Substitutions in a minibinder against peptide deformylase

Target, peptide deformylase: MIKPIVTSPLMLRAPGEDADPTDALDAQVGQDLLDTLEAHRHECVGMAANMIGVRKRIIVAVEGTRSLLMYNPEVLEGTGAYETEEGCLSLPGTRPCTRFRTIRVRYLDERGHERTGSFSGYMAQIIQHEVDHTNGILI

Starting binder: QFEENMETMTREEALAALEKSPRGREARAEVEAMPQFRNARFKRSPKGSIWLDFGDIWILLAPQ

Every structure and every verdict on binding below came from computation, and none was measured in an experiment.

Mutant 1. Q1F/E30S was made from the starting binder, the first parent sequence. Binder Q1 had no stable contact, while E30, in helix 2, formed a salt bridge with target R101, lay against G121 and Y122, and hydrogen-bonded to the Y122 backbone. The pair was predicted to diminish binding, and the mutant could not be placed reliably on the target. Serine may have been too short to replace glutamate, though Q1F could also have contributed.

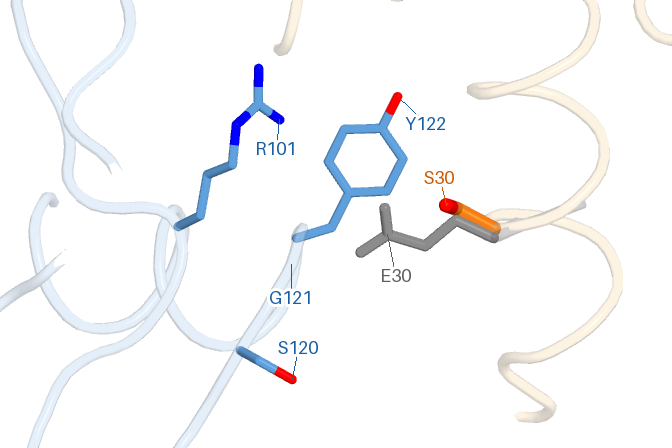
E30S near target R101, G121 and Y122, with the old side chain gray, the new one orange and target residues blue. The close-ups each come from a single predicted structure, whose polar contacts are dashed; the text goes by what most predictions agree on, which may be fewer bonds.

Mutant 2. In M34F/I57M, the binder's loop residue M34 had touched target Y122 and M123, and I57, in strand 3, had touched I126 and H129. Together the substitutions were predicted to diminish binding. No dependable complex emerged. Both kept hydrophobic character, which suggested a problem of shape at one site or both.

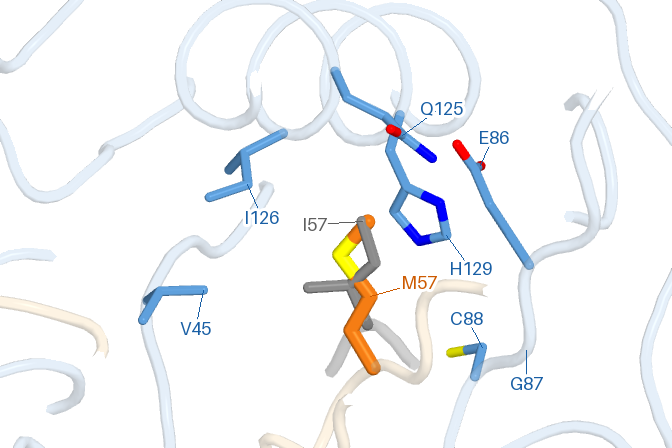
I57M beside target E86, I126 and H129.

Mutant 3. Q1L/F54K changed the binder's free first residue and a loop phenylalanine that rested against target E43 and V45. This was predicted to diminish binding sharply, and the binder's position became uncertain. Lysine might have paired with E43, but its charge was plausibly a poor match for nonpolar V45. The effect of Q1L could not be separated out.

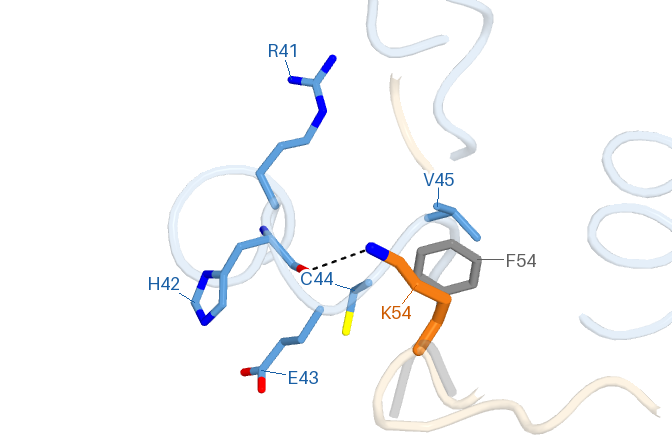
F54K beside target E43, C44 and V45.

Mutant 4. I59N replaced a strand 3 isoleucine that lay against Y122 and Q125 on a target helix. On its own, it was predicted to diminish binding greatly. The model gave no trustworthy arrangement of the two chains. A polar amide probably could not supply the hydrophobic cover that isoleucine gave the Y122 ring.

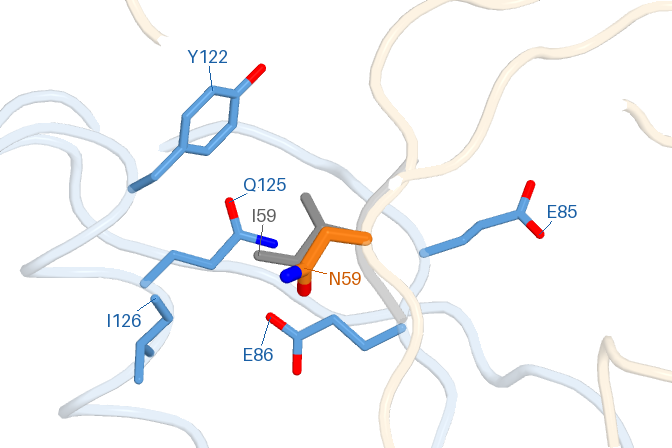
I59N laid onto the earlier design's pose, near target Y122, Q125 and I126.

Mutant 5. F54V altered only the binder phenylalanine next to target E43 and V45. It was predicted to boost binding markedly and became the parent sequence. V54 kept the V45 contact and added a backbone-to-backbone hydrogen bond with it. Binder I57 also gained target E86, and I59 gained I126. The compact side chain likely let the loop and the following strand settle closer to the target.

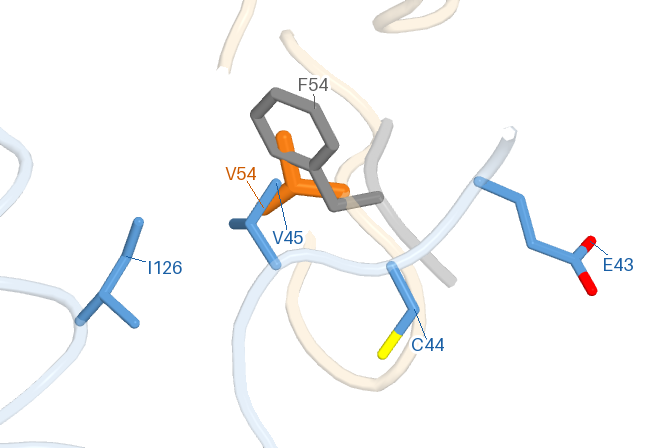
F54V among target E43, C44, V45 and I126.

Mutant 6. L60Q changed a strand 3 leucine that met target E85 through both a backbone hydrogen bond and packing. The substitution was predicted to diminish binding. Q60 retained the hydrogen bond but lost the packing. Even beside an acidic residue, a nonpolar side chain seemed useful, perhaps because it covered the glutamate's methylene groups.

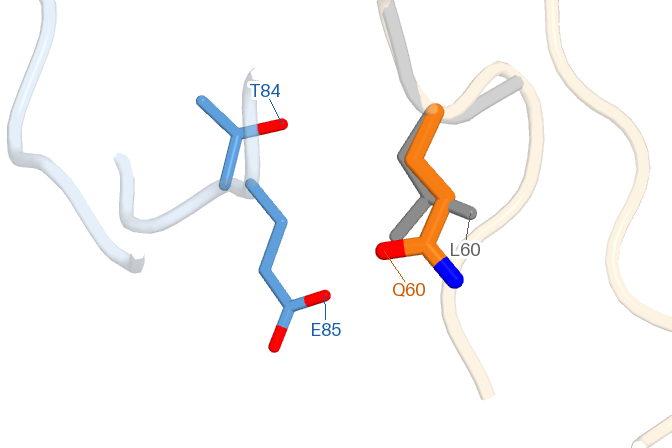
L60Q beside target T84 and E85.

Mutant 7. Q1N/V54Y came next. In the parent sequence, Q1 only grazed target L89, L91 and P92, while V54 touched V45 and hydrogen-bonded to its backbone. The combination was predicted to diminish binding severely, leaving no credible bound model. Q1N was not tested alone, but the result fitted the idea that an aromatic ring crowded position 54, as phenylalanine apparently had.

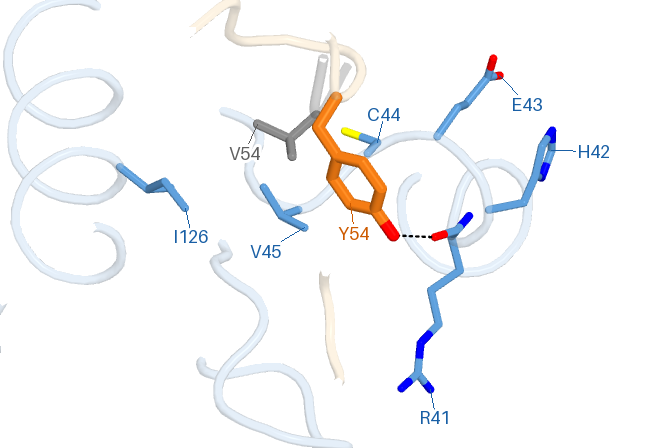
V54Y near target E43, C44 and V45.

Mutant 8. Q1F/F2L changed the binder's N-terminus, where Q1 brushed the target's L89–P92 stretch and F2 lay against T94. These substitutions were predicted to diminish binding greatly, and the complex could not be modelled with confidence. Losing the ring at position 2 may have loosened the terminus, although Q1F, also present in mutant 1, was another candidate.

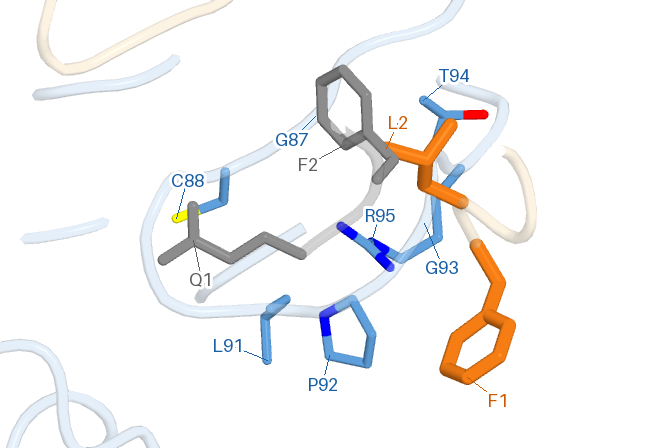
Q1F/F2L laid onto the earlier design's pose, near target L91, P92, G93 and T94.

Mutant 9. E30P/I59V replaced the binder glutamate that engaged target R101, G121 and Y122, and the isoleucine that touched Y122, Q125 and I126. The pair was predicted to diminish binding by a wide margin. P30 kept only its packing against Y122, and the shorter V59 no longer reached I126. Proline could also have distorted helix 2, so either substitution might have been responsible.

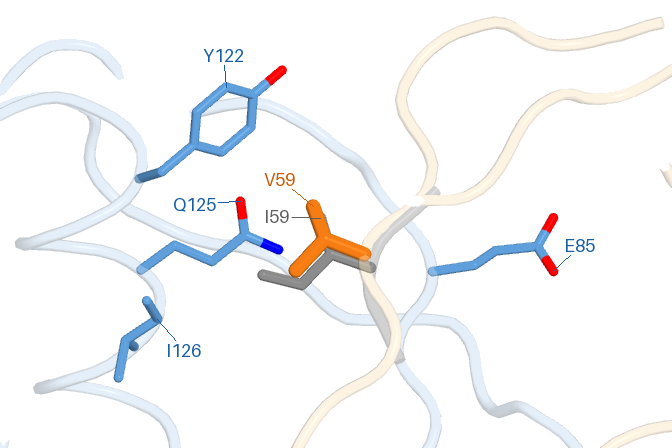
I59V facing target Y122, Q125 and I126.

Mutant 10. In P35F/I59L, the binder's loop proline had touched target G64, and I59 had touched Y122, Q125 and I126. This mutant was predicted to diminish binding. L59 kept the same partners, but F35 lay against V45 instead of G64. Binder Q36 lost its packing with V62 and its hydrogen bonds to the V62 and G64 backbones. New contacts from binder R38 to target R41, and from binder R41 to target E43, apparently did not compensate. The rearranged loop was the likelier cause, though neither substitution was isolated.

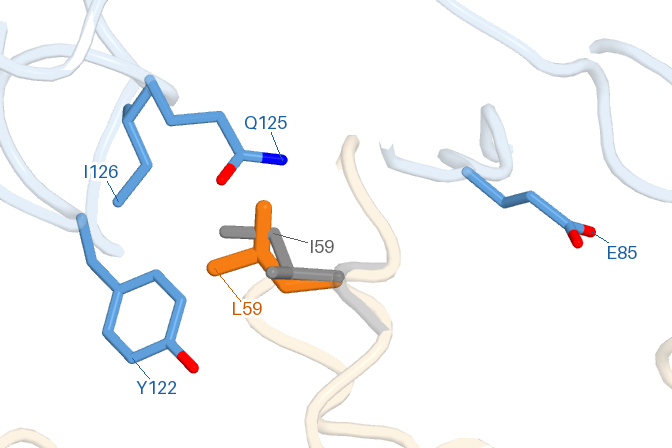
I59L facing target Y122, Q125 and I126.

Mutant 11. E30K/D56P removed two acidic binder residues. E30 had paired with target R101 and touched G121 and Y122, while the loop residue D56 hydrogen-bonded backbone to backbone with L89 and sat close to the like-charged E130. The result was predicted to diminish binding. K30 still touched Y122 but put a positive charge near R101. P56 kept the L89 bond and touched M51, and binder I57 gained I126. Repulsion at position 30 may have outweighed any relief at 56.

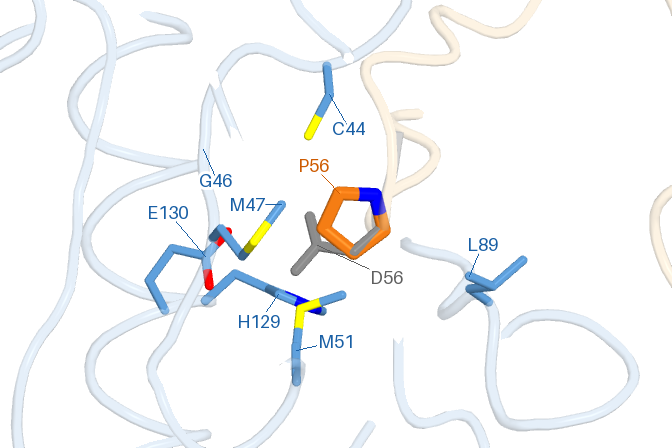
D56P near target M51, L89 and E130.

Mutant 12. I57L/I59M changed two strand 3 residues, with I57 touching target E86 and H129, and I59 touching Y122, Q125 and I126. The pair was predicted to boost binding and was carried forward as the parent sequence. L57 added I126 to the earlier contacts, while M59 kept the partners of I59. These side chains, neither branched at the beta carbon, may have fitted the target helix more closely, but the gain could not be assigned to just one.

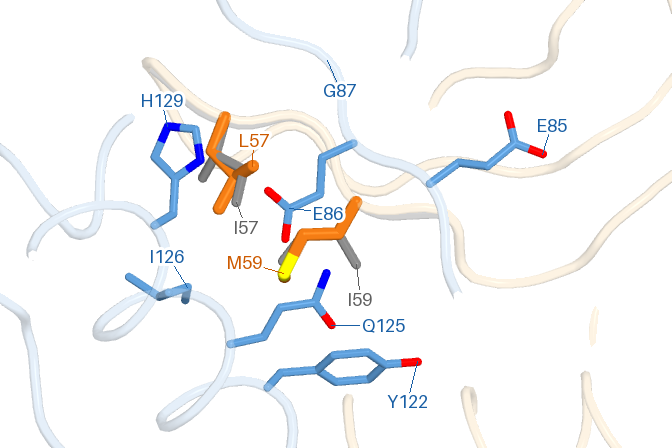
I57L/I59M against target E86, Y122, Q125, I126 and H129.

Mutant 13. V31E/M59F altered two binder residues that shared target Y122, namely V31 in helix 2 and M59, which also touched Q125 and I126. It was predicted to diminish binding substantially. E31 made no lasting contact, whereas F59 kept its partners and added E86. Binder R23 gained target Y82, and E26 formed a salt bridge with R101, but binder F2, P35 and W51 lost G93, G64 and E86, respectively. A charge at the hydrophobic Y122 patch, a bulky ring at 59, or both had probably shifted the binder.

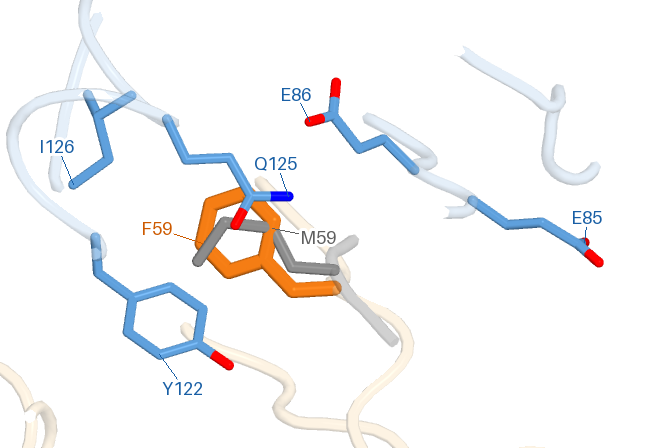
M59F near target E86, Y122, Q125 and I126.

Mutant 14. E3R/E12A replaced binder E3, which only skimmed target L89, and E12, a helix 1 residue with no stable target contact. Predicted binding was essentially unchanged, so the parent sequence was retained. R3 rested against L89, A12 stayed clear of the target, and binder D56 picked up M51. The added contacts seemed to be worth little.

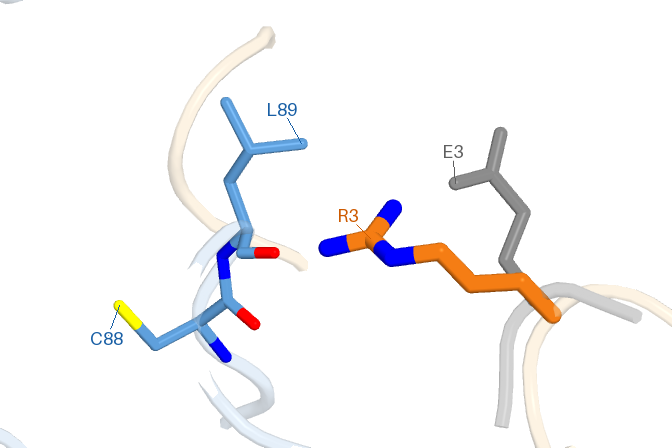
E3R beside target C88 and L89.

Mutant 15. E3G removed the binder side chain that lay at the fringe of target L89. This left predicted binding about level, and it was not carried forward. G3 had no persistent contact, and binder D56 again touched M51. With glutamate, arginine and glycine faring alike, position 3 appeared to contribute little.

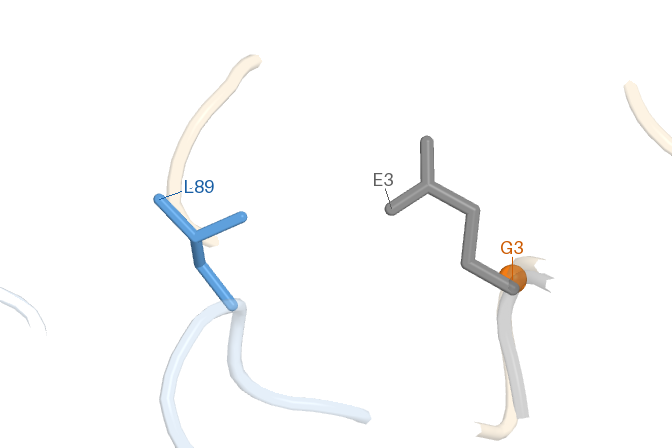
E3G near target L89.

Mutant 16. E12A/D56N changed the binder's noncontacting E12 and the aspartate that bonded to the target's L89 backbone while sitting near E130. This was predicted to boost binding, and the mutant became the parent sequence. N56 kept the L89 bond and hydrogen-bonded to E130, although binder V54 lost its backbone bond with V45. A neutral amide had likely turned repulsion into attraction. D56N was not tested alone, but A12 made no contact and had been part of the neutral mutant 14, which pointed to position 56.

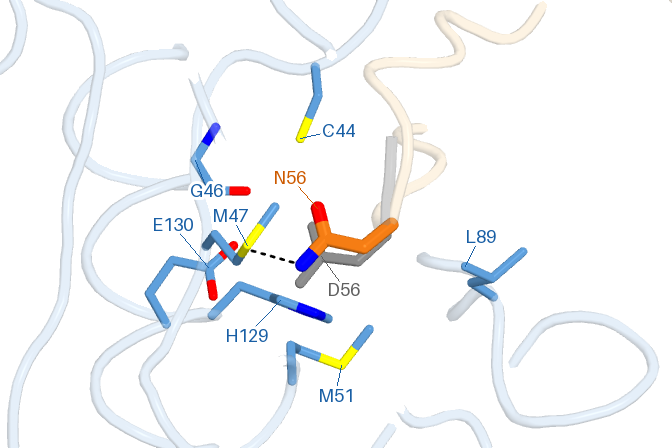
D56N near target M51, L89 and E130.

The best design overall was mutant 16, which carried E12A/F54V/D56N/I57L/I59M. It had a confidently modelled interface and was predicted to bind far better than the starting binder.

Final binder: QFEENMETMTRAEALAALEKSPRGREARAEVEAMPQFRNARFKRSPKGSIWLDVGNLWMLLAPQ

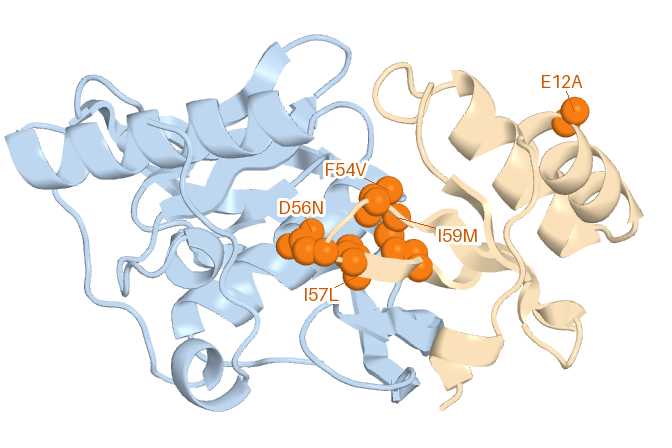
The whole final complex, with the target pale blue, the binder pale orange and the side chains that differ from the start as orange spheres.

For this target, the predictions favored hydrophobic cover over the helix bearing Y122, Q125, I126 and H129. Binder V31, M34, F37, M59 and L61 gathered around Y122, and L57 reached I126 and H129. Leucine at 57 with methionine at 59 was the best pairing tried. Asparagine at 59 was strongly disfavored, and a charge at 31 or a ring at 59 was suspect, though those were only tested together.

The predictions also favored backbone pairing with the target, through binder W58 to G87, L60 to E85, N56 to L89 and G55 to E43. Along this stretch, the preferred side chains were a small nonpolar one at 54 beside target V45, a neutral hydrogen-bond donor at 56 beside E130, and leucine over glutamine at 60. Aromatic residues or lysine at 54, and an acid at 56, appeared best avoided.

At the edges, the models supported keeping binder E30 by target G121 and Y122, although its R101 salt bridge was absent from the final complex. They likewise supported keeping F2 against T94, and P35 with Q36 by V62 and G64. That evidence came from paired substitutions and was less certain. Binder positions 3 and 12 appeared tolerant, and extra contacts alone did not reliably boost predicted binding.